Biochemist: The target is a MOSC domain-containing protein from Planctomycetota, possibly a single domain of it: MLLDTPENLRRTQETPGMYDTLPQQIRIGRVVGIAVRTGPGAPMKELDEVLAATDGGLEGDNPSSPRRGVTLISQPQWTKANEELGSDLPWHTRRANVLVDASSLGDLIGATIALGDVLVRVEGETRPCAVMDAAHAGLLNALKPDCRGGVHGHILAGGRIRIGTEVRRVE

The starting design is a 74-residue minibinder: DLEKVVEKMPPRAALAARIFLIEKMIRKIAEGNPPTKKEEREFEKLMSKLPKDAKKSAKEELKRRGGKKGKKKR

Modelled complex:
């Protein structure tokens, strides 16, 4: 717990900021992959960075609703799914937007997270469907455990997301 | 309307989200990017919903980082 006076708040990066004197943020991981759709049924396009629109989606993507403005999956869980299948599928076979190096994402459902300056309310699990088996036999069942299918969220505050962007739990 | 979404969150989550959004605006101002009228209204709504201690802290942070902008008040 950092103990500081109001006049010292955010004077420099070395001084505890407003976040440090109010609800704590917890580091979850980093963005290690970004992808968007290029069109119906088209291959995903991987990007080094993307703009996120407040109450919308990612630039170049086409979310079904603001509630699903962005989707995220865990890199370790994707690796685990590949190991169980004996495959080497690229992570965007899931057709998700953001790959995070956190060990799991399921505990974030109902929480608010920050992707750098982008604020996202995690709304629920992105449950895989039979389309995954069309992409690779057995993929549906490999993605069911432990929320491996990932999570989706509502973009509360937009901004730019880049590879390497820190992911934090704001609440 | 961002405040309407935030208002429905549990109190701790709502507080954290408001502070995050306020800090983002303060950073935007400190970087020399003036807010739009819509952004100013949203900022005022967020500020109005903070507890007194948090609001005081946010105002002090705005003064400190917006000091590069404070000369334009006149």
């Amino acid at each position: 717990m950092l103990l500081d006076t109001p006049e010292n708040l955010r004077r420099t990066q070395e001084t505890p900021g407003m976040y440090d004197t109010l609800p704590q943020q917890i580091r979850i991981g980093r963005v290690v992959g970004i992808a968007v759709r290029t069109g119906p049924g088209a291959p995903m396009k991987e990007l080094d960075e993307v703009l996120a629109a407040t109450d919308g989606g990612l630039e170049g993507d086409n979310p079904s609703s603001p509630r699903r403005g962005v989707t995220l999956i865990s890199q370790p869980q994707w690796t685990k799914a590949n190991e169980e299948l004996g495959s080497d599928l690229p992570w965007h076979t899931r057709r998700a937007n953001v790959l995070v190096d956190a060990s799991s994402l399921g505990d974030l459902i109902g929480a608010t997270i920050a992707l750098g300056d982008v604020l996202v309310r995690v709304e629920g699990e992105t449950r895989p469907c039979a389309v995954m088996d069309a992409a690779h036999a057995g993929l549906l069942n490999a993605l069911k455990p432990d929320c491996r299918g990932g999570v989706h969220g509502h973009i509360l505050a937009g901004g730019r997301i880049r590879i390497g962007t820190e992911v934090r739990r704001v609440e | 309307d961002l405040e309407k979404v935030v208002e429905k969150m549990p109190p701790r989550a709502a507080l954290a989200a408001r502070i995050f959004l306020i800090e983002k605006m303060i950073r935007k101002i400190a970087e020399g990017n003036p807010p739009t009228k819509k952004e100013e209204r949203e900022f005022e709504k967020l500020m109005s919903k903070l507890p007194k201690d948090a609001k005081k802290s946010a105002k002090e942070e705005l003064k400190r980082r917006g000091g590069k902008k404070g000369k334009k008040k006149r």

What is the site like?

Structural biologist: It spans target strands carrying Ala114, Leu119, Leu156, Val170 and Glu171, and loops carrying Pro23, Thr54, Asp55 and Asp117. All structures and binding outcomes here come from prediction, not measurement. The starting design, our first template, has no reliable pose.

Biochemist: The first round is E23F, in binder helix 2, with no dependable contacts to go on. Does it disrupt association?

Structural biologist: No, predicted association is about the same. The pose remains uncertain with Phe23, and the template stays.

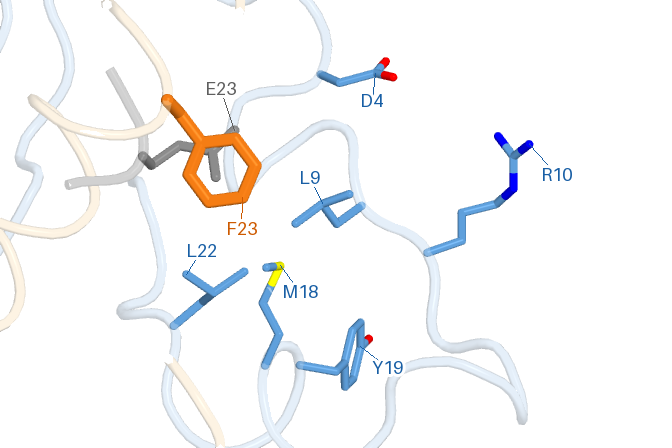
E23F near target Met18, Tyr19 and Leu22, with the old side chain gray, the new one orange and target residues blue. Here and below, any dashes link polar atoms that lie close in one sampled model; only those that persist from model to model count as bonds in the text.

Biochemist: Ile19, in the same helix, has no defined partner either. Would I19V lose grip?

Structural biologist: No, the modelled grip hardly changes. Trimming a methyl group leaves the pose unresolved, and we keep Ile19.

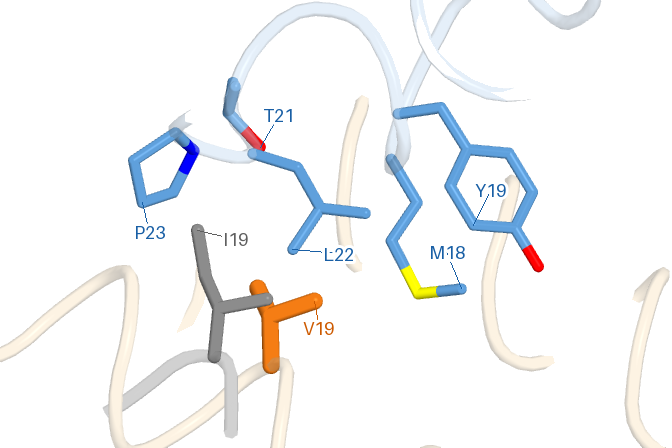
I19V with target Tyr19, Thr21 and Pro23.

Biochemist: Arg18 in helix 2 also lacks assignable contacts. In which direction does R18M push binding?

Structural biologist: Sharply upward in the prediction, and this becomes the template. Met18 makes no steady target contact, so contacts don't explain the gain. Losing a charge may help this largely hydrophobic stretch settle.

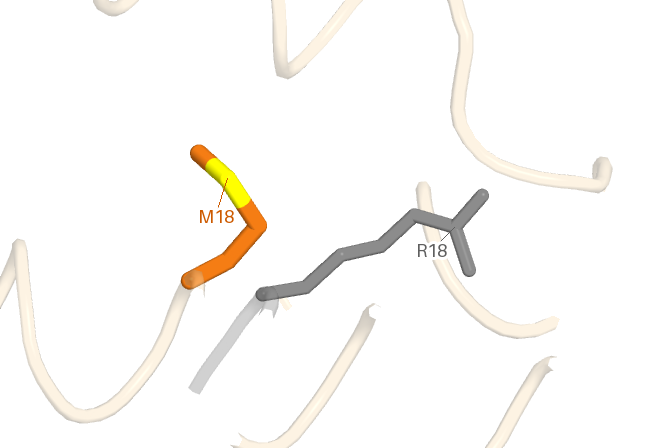
R18M, with no target residue close enough to draw.

Biochemist: Binder Asp1, at the chain's tip, grazes target Asp55 and His154. What does D1M do to affinity?

Structural biologist: It reduces predicted affinity. Met1 grazes the same residues, but the pose shifts. The cause is unclear, and Asp1 stays.

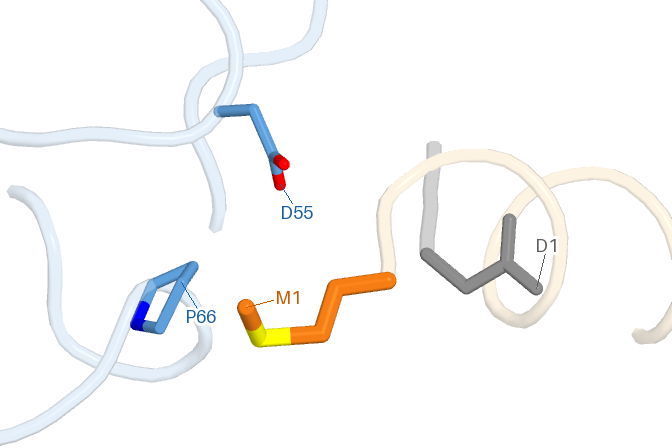
D1M with target Asp55 and Pro66.

Biochemist: Leu2, in binder helix 1, rests against target Asp55 and Leu156. Tell me if L2F compromises binding.

Structural biologist: Yes, severely, in the model. The binder moves, and Phe2 keeps Leu156 but loses Asp55, while binder Val5 picks up Leu156. The rigid ring probably fits less well than leucine.

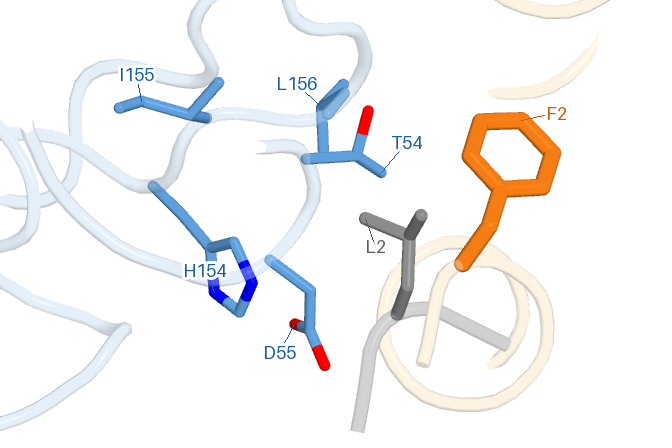
L2F with target Asp55, His154 and Leu156.

Biochemist: Ala16, in binder helix 2, sits against target Pro23 and Glu171. Does A16I disrupt association?

Structural biologist: Yes, predicted association is much weaker. Ile16 keeps both partners, and binder Leu21 even gains target Leu119. I suspect this spot has little room for a branched side chain.

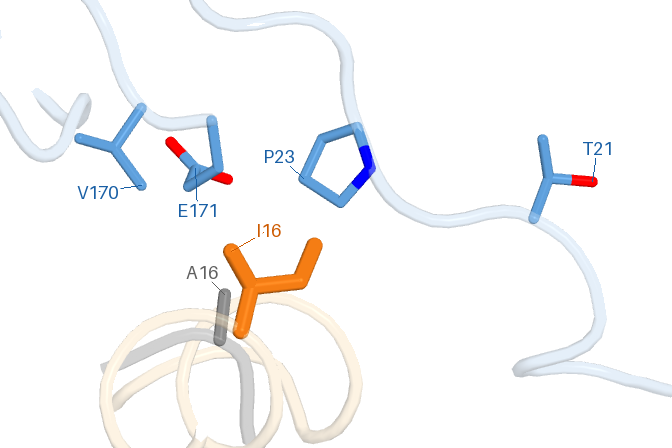
A16I with target Pro23, Val170 and Glu171.

Biochemist: Phe20, a turn further along, lies against target Ala114, Asp117 and Leu119. Would F20Y loosen the grip?

Structural biologist: Yes, the computed grip is far looser, with no trustworthy pose left. The added hydroxyl may crowd this mostly nonpolar patch or be buried without a partner.

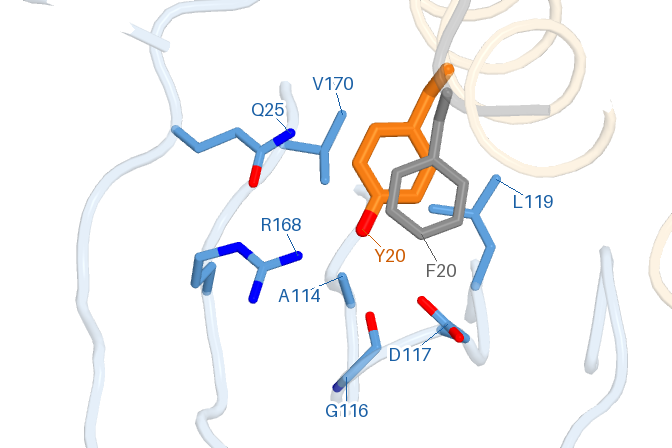
F20Y laid onto the template's pose, with target Ala114, Asp117 and Leu119.

Biochemist: Its neighbor Leu21 only brushes target Ala157. Which way does L21E push binding?

Structural biologist: Steeply downward in the prediction, and the pose becomes uncertain. Such a light contact hardly explains that. Leucine may support hydrophobic packing that a carboxylate cannot.

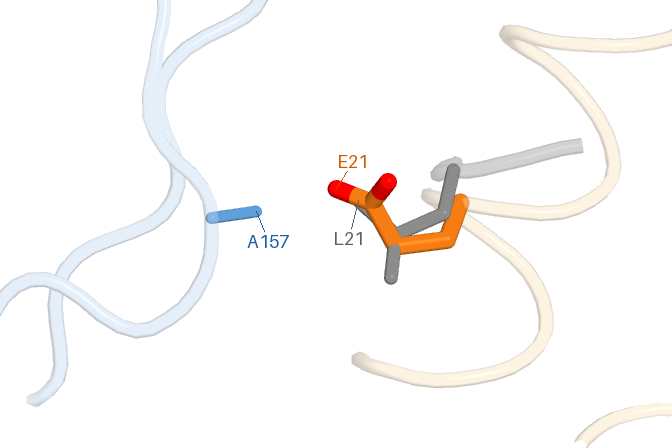
L21E with target Ala157.

Biochemist: Back to Phe20 and its patch of target Ala114, Asp117 and Leu119. What does F20V do to affinity?

Structural biologist: It greatly reduces predicted affinity, again leaving no reliable pose. Valine is nonpolar but probably too short. Taken with tyrosine, that suggests both size and chemistry matter here.

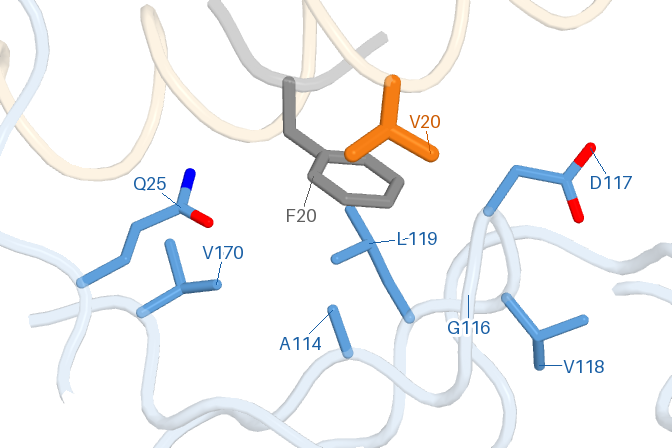
F20V with target Ala114, Leu119 and Val170.

Biochemist: And Leu21 again, with its faint touch on target Ala157: tell me if L21V compromises binding.

Structural biologist: Yes, heavily, as modelled. Val21 still brushes Ala157, but the pose shifts. Binder Ile19 meets target Met18, binder Glu23 meets target Tyr19, and binder Ser57 hydrogen-bonds to the target's Met18 backbone. Since valine and glutamate both fare poorly, leucine's shape probably counts alongside its hydrophobicity.

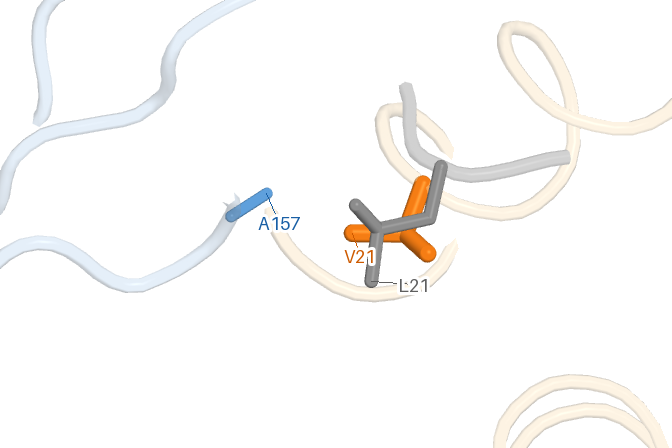
L21V with target Ala157.

Biochemist: Lys49, in binder helix 3, has no lasting target contact. Does K49L disrupt association?

Structural biologist: No, predicted association improves, so K49L joins R18M in the template. Leu49 has no lasting contact either, but binder Glu42 gains a hydrogen bond to target Thr54. The effect looks indirect, perhaps through how helix 3 sits.

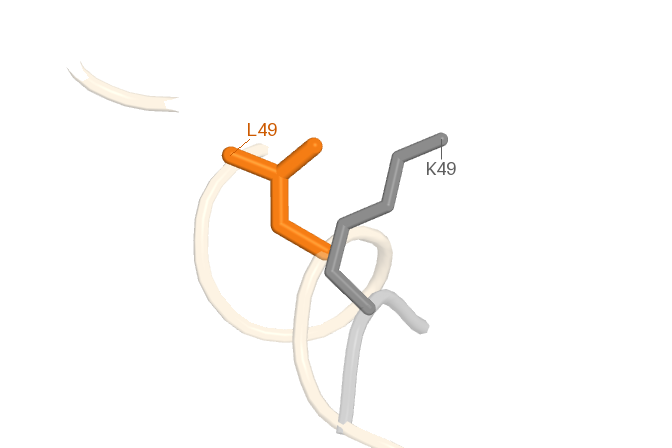
K49L, with the old binder laid onto the new pose and no target residue close enough to draw.

Biochemist: In this template, binder Ala16 nestles against target Val170 and Glu171. Would A16E lose grip?

Structural biologist: Yes, the expected grip loosens greatly. The pose shifts, Glu16 lies against target Gln24 instead, and binder Arg12 loses target Glu171. Repulsion from Glu171 may contribute, but bulk would account for both glutamate and isoleucine.

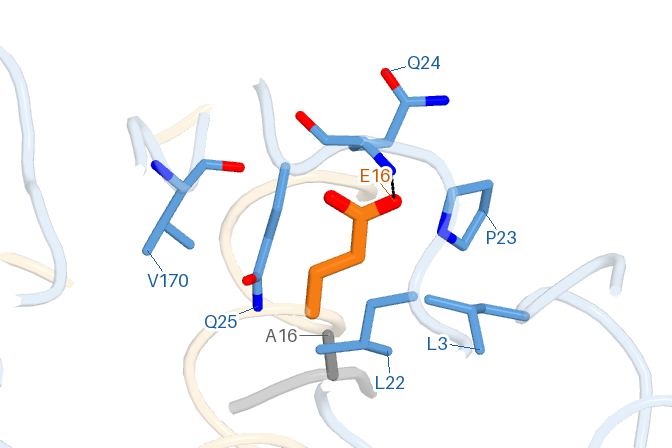
A16E, with the old binder laid onto the new pose, near target Pro23, Gln24 and Val170.

Biochemist: Next door, binder Ala17 just reaches target Leu119. In which direction does A17S push binding?

Structural biologist: Far downward in the model, with no dependable pose. Serine may put a hydroxyl in nonpolar surroundings, and it also favors helices less than alanine does.

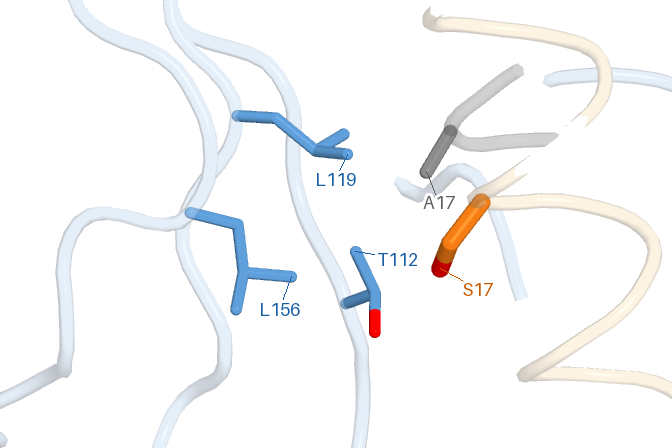
A17S with target Thr112, Leu119 and Leu156.

Biochemist: Ala58, in binder helix 3, makes no consistent contact with the target. What does A58Y do to affinity?

Structural biologist: Predicted affinity falls a long way. The binder shifts, with Tyr58 against target Leu22. Binder Val6 meets target Pro6, and the backbones of binder Val6 and Met9 hydrogen-bond to target Asn8. Meanwhile binder Leu2 loses its packing against target Asp55 and Leu156 and its backbone hydrogen bond to Asp55. The new contacts apparently cannot replace that anchor.

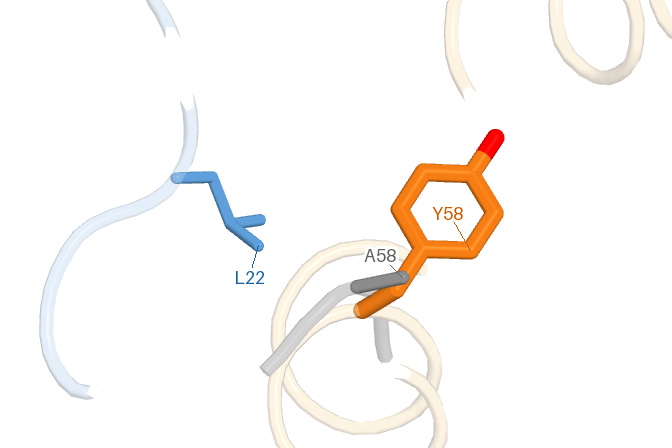
A58Y, with the old binder laid onto the new pose, beside target Leu22.

Biochemist: Pro51, also in helix 3, skims target Tyr19. Tell me if P51A compromises binding.

Structural biologist: It doesn't; predicted binding strengthens, and the replacement is kept. Ala51 has no steady target contact, but binder Val5 gains target Leu156 and binder Phe20 gains target Val170. Removing proline's backbone constraint may let the helices seat more closely.

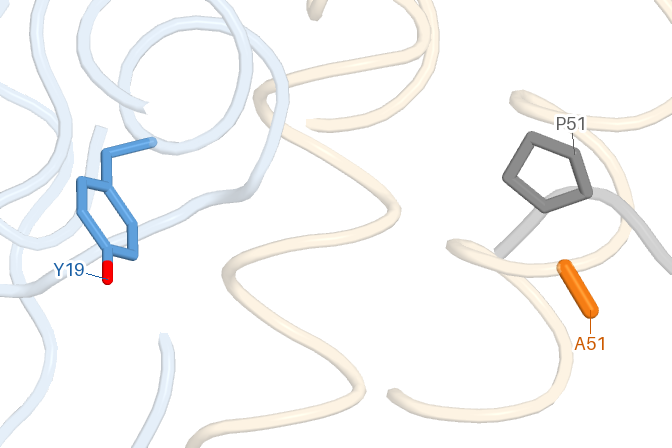
P51A with target Tyr19.

Biochemist: Which design is best overall?

Structural biologist: The one carrying R18M, K49L and P51A, with a confident interface and far better predicted binding than the start: DLEKVVEKMPPRAALAAMIFLIEKMIRKIAEGNPPTKKEEREFEKLMSLLAKDAKKSAKEELKRRGGKKGKKKR

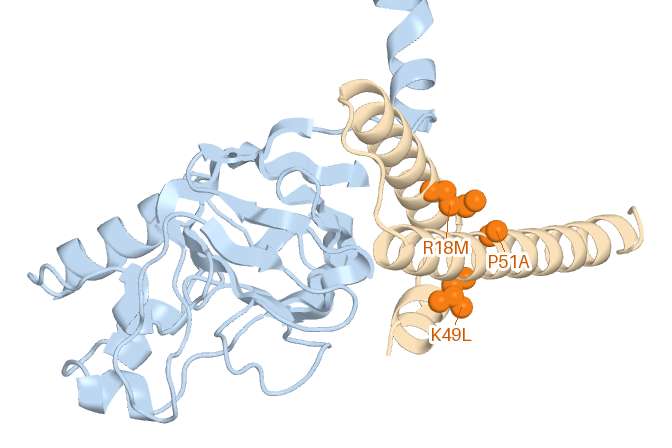
The final complex, with the target pale blue, the binder pale orange and side chains that differ from the start as orange spheres.

Biochemist: So what does this target want from a binder?

Structural biologist: The predictions favor a nonpolar center with polar edges. Binder Phe20 covers target Ala114, Asp117, Leu119 and Val170, with binder Leu21 also on Leu119. Binder Leu2, Val5, Met9 and Leu46 gather around target Leu156, and binder Ala16 fits against target Pro23, Val170 and Glu171.

At the edges, the backbones of binder Asp1 and Leu2 hydrogen-bond to target Asp55, and binder Glu42 bonds to target Thr54. Binder Arg12 lies against target Glu171, binder Arg27 forms a salt bridge with target Asp117, and binder Lys24 bonds to the target backbone at Asp117 and Gly158. Many of these positions are never varied, so their roles rest on the modelled structure alone.

Among the binder positions that are varied, the predictions favor aspartate at 1, leucine at 2 and 21, phenylalanine at 20, and alanine at 16 and 17. They disfavor bulk at 16, aromatic rings at 2 and 58, and added polarity or shorter side chains at 20 and 21, as well as a hydroxyl at 17. Away from direct contact, they favor methionine at 18, leucine at 49 and alanine at 51, probably because these help the binder present its interface.